# Mutating a minibinder against Pontibacter CsgH

The target is CsgH, a curli-like amyloid fiber formation chaperone from Pontibacter.

Target sequence, possibly a single domain: MTAIFLPLLALLTLSQTAQNPMTTSQSYQAKLVTEELGNMLSIDSRFTNNTNADVSFTYRMKSERSGAAGKSVNSQSGTVKASAGQTITLSKSSFSVTPQDTYTIVLEIIDKEKVIAQDQIVYQGK

Starting binder sequence: MSERERIARAIAAAVRRHYRETGELDFNSDLIPGIQVMVHDEGGRVWAEIRFEPDGESFRYDI

A model of the two together, with the target as the first chain:
């Protein structure tokens, strides 16, 4: 019954370098954190500024769900500042899911028209 | 009508205009913190769900 949500497969931080599955130290980290409670999927979008300087950025988050009943789309964006060393929550969202649904969630952090961090979750329905 | 419902209705009107003009479900706006907008297409029936956090109160509108 428990759907396998990709917090473990959020190894999209594979951009790390340090040798093992955790690679380089990252200046900026985007993270999607999901939790399924009953038939609801909750998604937190987070950003960590691992540098010594403040950063201002635009974020974009898009989630899409497709299933037997149809499809659903949520898109969010905003302009935010993160102080040196700060982890902040950018957005929280939720939607109903079934094990048969397919969904994709993408978070992009953009500074000066360049994606400086990102994360993605993809679930293919069973 | 509550303040939340007035806000939700205004957002739904914007979603409706966007969908009418573009045909796209993807409605992206700068957010007021604490509001989610989802657009659903269920067999050709398009509707919007506007949800307020943290209590999850939501409003639904046909598009």
């Amino acid at each position: 019954m428990t759907a396998i949500f990709l917090p473990l497969l959020a190894l999209l931080t594979l951009s790390q370098t340090a040798q093992n599955p955790m690679t380089t130290s990252q200046s900026y980290q985007a993270k999607l954190v999901t939790e399924e409670l009953g038939n609801m999927l909750s998604i937190d979008s987070r950003f960590t500024n691992n540098t010594n300087a403040d950063v201002s950025f635009t974020y974009r988050m898009k989630s899409e769900r497709s299933g037997a009943a149809g499809k659903s789309v949520n898109s969010q964006s905003g302009t935010v500042k993160a102080s040196a060393g700060q982890t902040i929550t950018l957005s929280k969202s939720s939607f109903s899911v079934t094990p048969q649904d397919t969904y994709t969630i993408v978070l992009e952090i953009i500074d000066k028209e360049k994606v400086i961090a990102q994360d993605q979750i993809v679930y293919q329905g069973k | 009508m509550s303040e939340r419902e007035r806000i939700a209705r205004a957002i739904a009107a914007a979603v409706r205009r966007h969908y009418r003009e573009t045909g796209e479900l993807d409605f992206n706006s700068d957010l007021i913190p604490g509001i989610q907008v989802m657009v659903h297409d269920e067999g050709g029936r398009v509707w919007a769900e506007i949800r307020f956090e943290p209590d999850g109160e939501s409003f639904r509108y046909d598009i």

All structures and binding effects described here are computed, and none has been measured.

## 1. D41T

The binder mutation D41T is predicted to be severely damaging, so the parent (the best design so far) remains the starting sequence. D41 sits in the binder's first strand and makes a backbone-to-backbone hydrogen bond with target K71. With threonine, no reliable binding arrangement emerges. That backbone bond alone doesn't explain the loss, though aspartate's negative charge may be useful near the lysine.

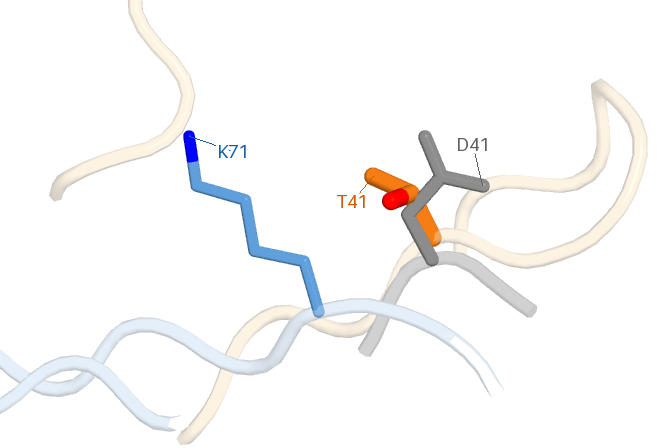
D41T beside target K71, with the old side chain in gray, the new one in orange and the target in blue. These views use one predicted model apiece and draw its polar contacts as dashes; some don't hold up in repeat predictions, and the text doesn't count them.

## 2. E42A

E42A is predicted to be neutral and is not kept. One step further along the strand, glutamate and alanine both only graze target A69 and G70, so shortening the side chain presumably costs little. Binder D26 gains some contact with target K62, to no clear benefit.

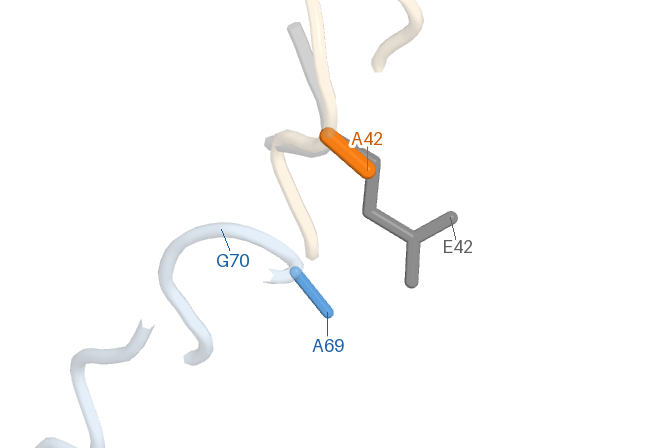
E42A with target A69 and G70.

## 3. L25S

L25S ranks worse than the parent. From a binder loop, L25 rests against target K71 and V73, whereas the serine mutant has no dependable modelled pose. Valine and the hydrocarbon stem of lysine offer a greasy surface, which a small, polar serine is probably poor at covering.

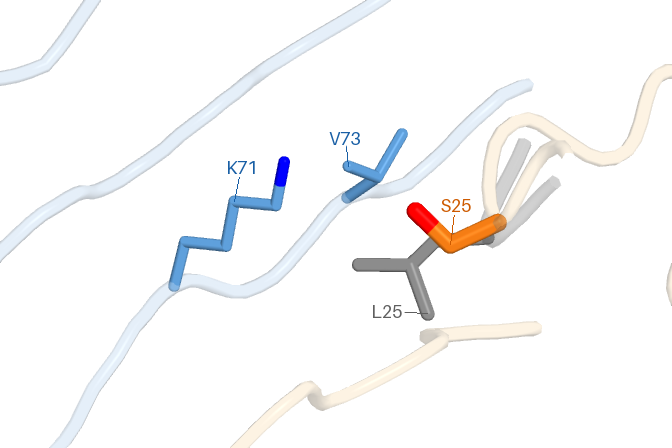
L25S with target K71 and V73.

## 4. Q36W

Q36W comes out behind in the prediction. In the binder's first strand, Q36 lies against target S93 and hydrogen-bonds to the backbone of S94. Tryptophan gives up both interactions and merely brushes target N74, Q76, K92 and S94. Binder M38 gains contact with target S72, but a slim, flexible amide seems to suit this polar patch better than a large ring.

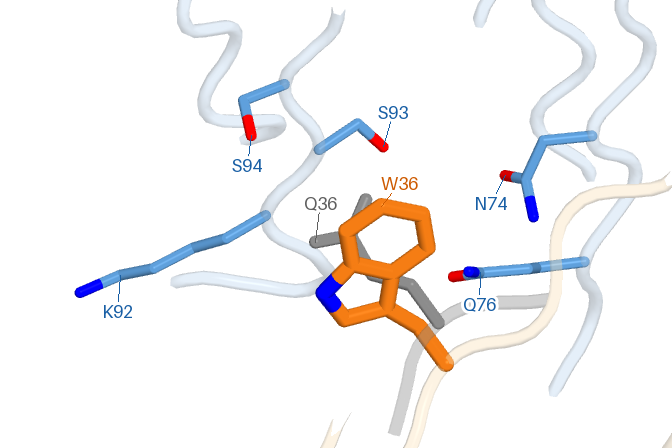
Q36W among target N74, Q76, K92, S93 and S94.

## 5. H40F

H40F is predicted to be deleterious. H40, on the same binder strand, both touches target S72 and hydrogen-bonds to it. Phenylalanine keeps the contact but has no ring nitrogen to make the bond.

The binder also shifts. Its S29 gains a backbone hydrogen bond to target S77 and its Q36 meets target Q76, but D26 leaves target V73, and the bonds from binder Q36 and V37 to target S94 and N74 disappear. The histidine's polar ring may help hold the strand in place.

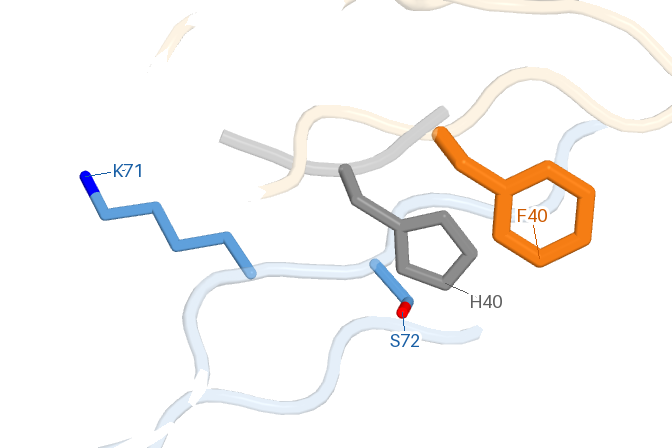
H40F with target K71 and S72.

## 6. L25D

L25D scores below the parent. The aspartate forms a salt bridge with target K71 and still touches V73, but binder D26 loses contact with target V73, and binder M38 with target F95. As with serine, the likely problem is the loss of leucine's nonpolar bulk, which an exposed charge pair apparently cannot replace.

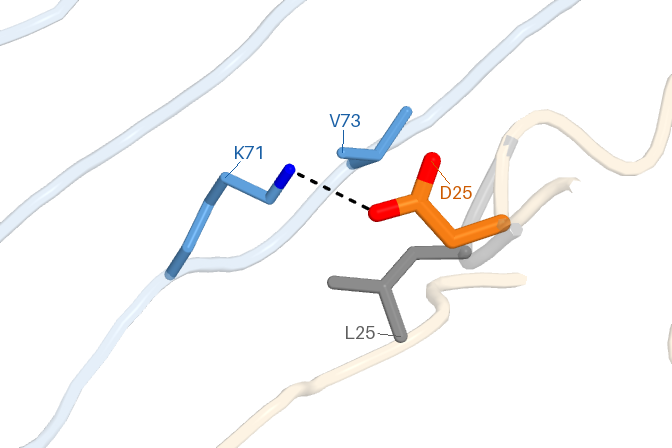
L25D with target K71 and V73.

## 7. D30E

D30E is predicted to be advantageous and becomes the new parent. In the binder loop, D30 hydrogen-bonds to target S77, while the longer glutamate hardly reaches that residue.

The gains are in its neighbors. Binder S29 now hydrogen-bonds to the backbone of target S75 and pairs backbone to backbone with S77, and binder D26 settles against target K62. Releasing the aspartate's bond may let the loop lie better along the target strand.

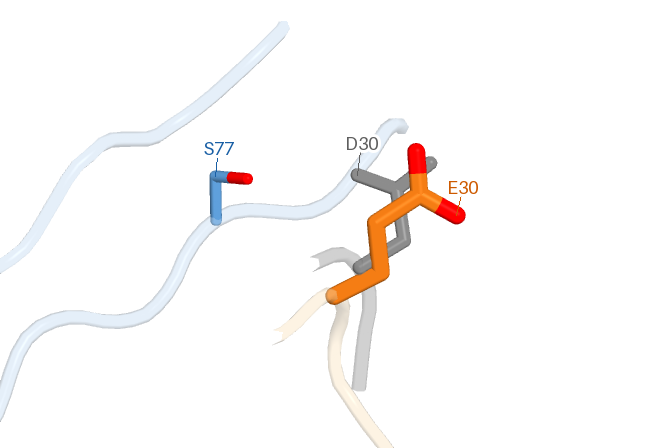
D30E beside target S77.

## 8. L31F

L31F is predicted to be tolerated, with no real gain, so the D30E parent stays. Leucine and phenylalanine at this loop position make the same backbone-to-backbone hydrogen bond with target S77. The ring adds contact with target S91, and binder R51 gains a bond to the backbone of target S94, but neither appears to count for much.

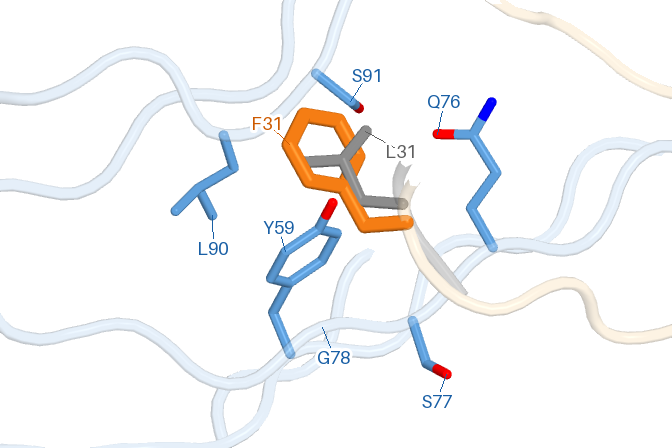
L31F with target Y59, Q76, S77, G78, L90 and S91.

## 9. D41W

D41W ranks worse than the parent. Tryptophan preserves the backbone bond to target K71 and leans on G70, and binder R51 gains a bond to the backbone of target S94. However, binder M38 loses contact with target S72 and F95. Threonine and tryptophan differ greatly in shape but both remove a negative charge, which fits a preference for aspartate near K71, although no salt bridge is modelled there.

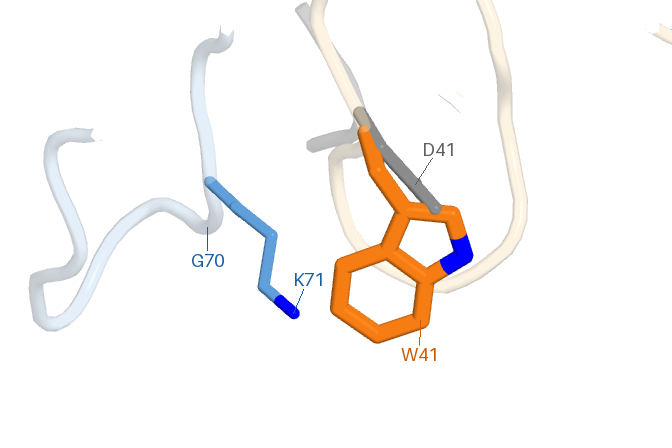
D41W with target G70 and K71.

## 10. Q36Y

Q36Y is predicted to be damaging. Tyrosine imitates glutamine more closely than tryptophan does, staying against target S93 and hydrogen-bonding to S94. What it lacks is glutamine's bond to the S94 backbone. Since both aromatics lose that bond, it is a plausible reason for glutamine's advantage.

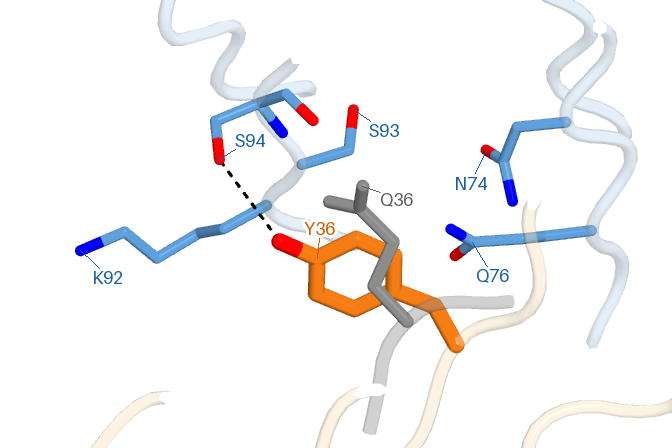
Q36Y among target N74, Q76, K92, S93 and S94.

## 11. D26Q

D26Q comes out behind in the prediction. In the binder loop, D26 forms a salt bridge with target K62, hydrogen-bonds to S75 and touches V73. Glutamine reaches the same residues but offers K62 a neutral hydrogen bond in place of the charge pair. Binder M38 also loses target S72 and F95, while binder R51 gains a bond to the target S94 backbone. The missing charge, the disturbed packing or both could be responsible.

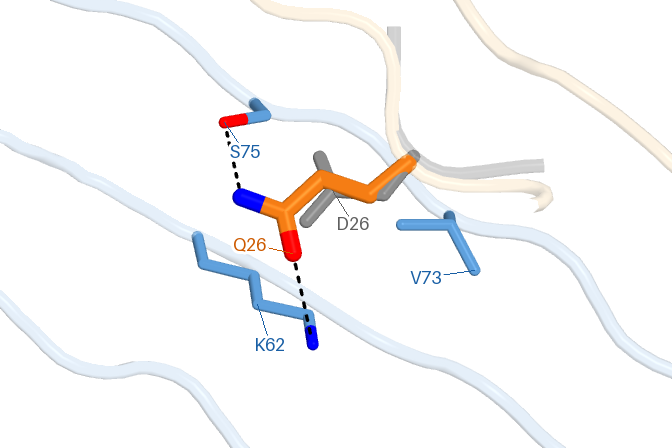
D26Q with target K62, V73 and S75.

## 12. V37T

V37T scores below the parent. The backbone of binder V37, in the first strand, hydrogen-bonds to target N74, while threonine only skims target V73, N74 and S75. Binder S29 also loses its bonds to target S75, and binder M38 parts from target F95. Threonine is nearly valine's shape, so swapping a methyl for a hydroxyl may be enough to unsettle the strand and the nearby loop.

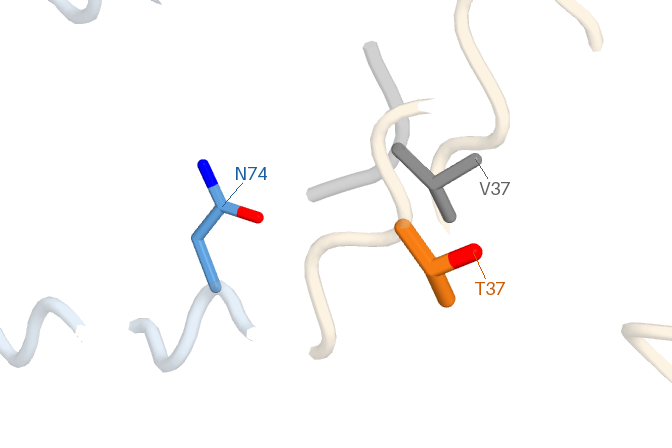
V37T beside target N74.

## 13. L31K

The prediction for L31K is neutral, and the parent is unchanged. Lysine keeps the backbone pairing with target S77, although binder S29 drops a hydrogen bond to the backbone of target S75. With aliphatic, aromatic and charged side chains ranking alike, position 31 seems to work mainly through its backbone.

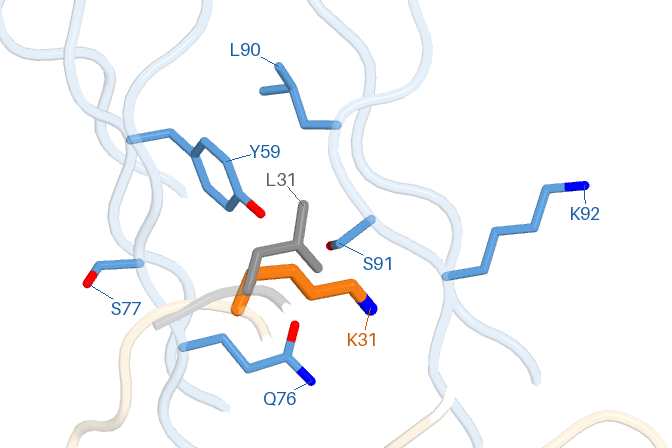
L31K with target Y59, Q76, S77, L90, S91 and K92.

## 14. N28H

N28H is predicted to be deleterious. From the binder loop, N28 hydrogen-bonds to target S75 and S77, whereas histidine lies against target K62 instead.

The surrounding contacts rearrange. Binder F27 and V37 gain backbone bonds to target S75, and binder Q36 bonds to target N74. Meanwhile binder D26 loses target V73 and S75, and binder S29 loses its backbone pairing with S75. The compact amide probably fits the serines in a way the larger ring cannot.

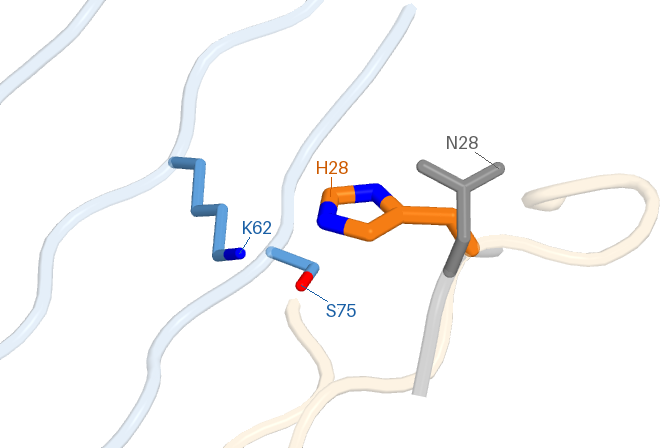
N28H with target K62 and S75, with the old binder laid onto the new pose.

## 15. L31G

L31G comes out ahead in the prediction, making D30E+L31G the parent. Glycine makes the same backbone bond to target S77 as leucine, so the contacts don't explain the gain. It can adopt backbone angles that are unfavorable for leucine, phenylalanine and lysine, which might let the loop pair with the target under less strain.

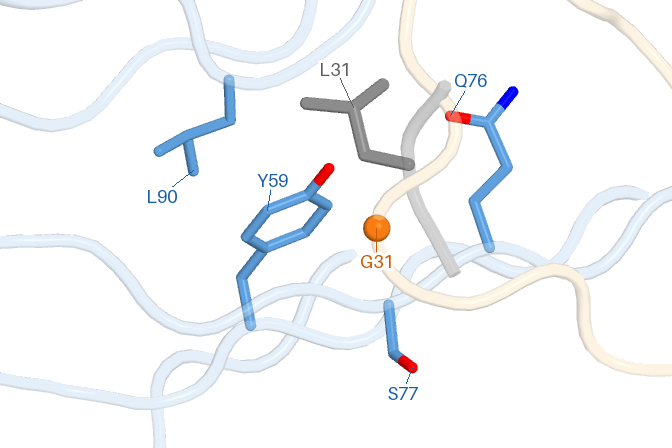
L31G with target Y59, Q76, S77 and L90.

## 16. L25G

L25G ranks far worse than the new parent. Leucine's packing against target K71 and V73 dwindles to a faint contact with V73. Binder D26 loses its salt bridge to target K62, and binder N28 lets go of target S75, though it gains a bond to the S77 backbone. Taken with serine and aspartate, this suggests that leucine's hydrophobic side chain anchors the loop.

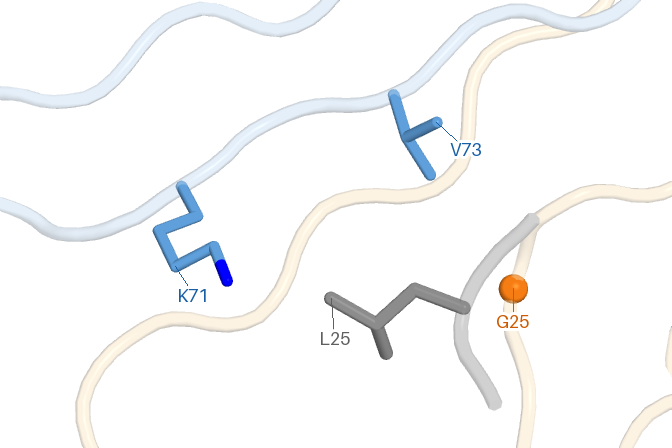
L25G with target K71 and V73.

## 17. H40V

H40V is predicted to be strongly deleterious. Histidine packs against and hydrogen-bonds to target S72, but the valine mutant cannot be placed on the target with any confidence. Phenylalanine keeps a ring and suffers less, albeit in an earlier parent, so both the ring shape and the polar nitrogen probably contribute.

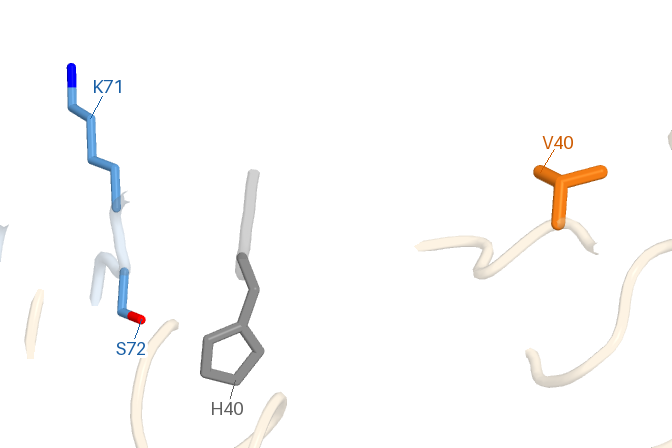
H40V with target K71 and S72, with the mutant laid onto the earlier design's pose.

## 18. E30G

E30G scores level with the parent and is not carried forward. Neither glutamate nor glycine has more than a glancing contact with target S77. Binder N28 trades its hold on target S75 for a bond to the S77 backbone, and binder S29 loses its backbone pairing with S77. Glutamate thus seems dispensable in this parent, and the earlier gain may have come mostly from removing aspartate.

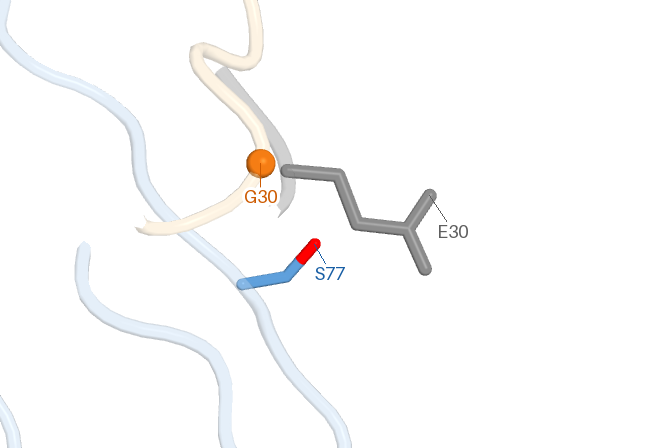
E30G beside target S77.

## 19. I7R

I7R is predicted to be beneficial and is kept. Position 7 is in the binder's first helix, and neither isoleucine nor arginine makes lasting contact with the target. The one new interaction is a hydrogen bond from binder N28 to the backbone of target Q76. Any effect is presumably indirect, and the contacts do not show how it arises.

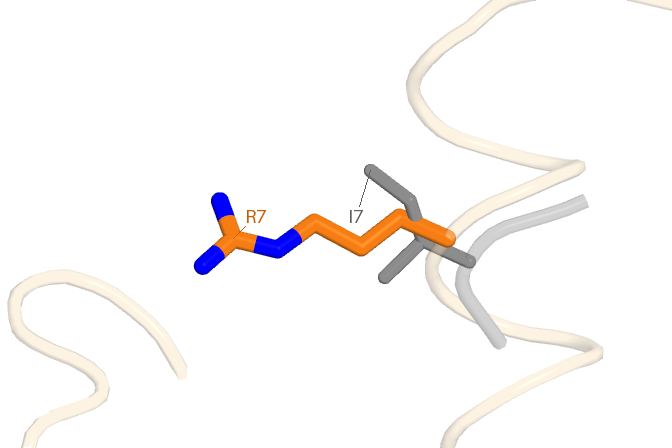
I7R, with no target residue close enough to be drawn.

## The final design and what CsgH wants

The best design is I7R+D30E+L31G. It ranks far better than the starting binder, and its interface is predicted with confidence.

Final binder sequence: MSERERRARAIAAAVRRHYRETGELDFNSEGIPGIQVMVHDEGGRVWAEIRFEPDGESFRYDI

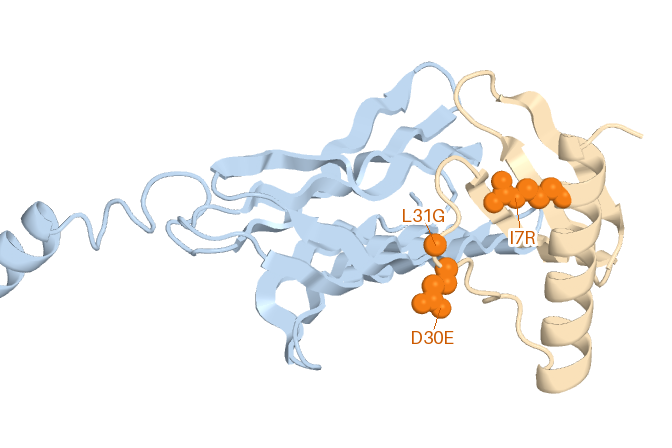
The final complex, with the target in pale blue, the binder in pale orange and the side chains that differ from the start as orange spheres.

The predictions favor a binder that pairs its backbone with the target strand from K71 to S77. Binder D41 and V39 pair with target K71 and V73, the backbone of binder V37 bonds to target N74, and the loop continues the pairing through binder S29 and G31 at target S75 and S77.

Around that backbone, the models prefer hydrophobic leucine at binder position 25 to cover target K71 and V73, a small amide at 28 for target S75 and S77, glutamine at 36 for the target S94 backbone, and histidine at 40 for target S72. They also favor nonpolar valine at 37 and aspartate at 41. Aspartate beats glutamine at 26, although its salt bridge to target K62 is not among the final design's contacts. Binder M38 packs against target S72, V73, N74 and F95, and binder R51 bonds to target S94, but neither is tested by mutation.

The predicted gains come from positions whose new side chains do little or nothing against the target: glutamate in place of aspartate at 30, glycine at 31 and arginine at 7. Position 42 tolerates alanine. The predictions argue against small or polar replacements at 25, aromatics at 36, histidine at 28, nonpolar replacements at 40, and threonine at 37 or 41. They also warn against chasing an extra contact, as with aspartate at 25 or tryptophan at 41, when it comes at the expense of packing elsewhere.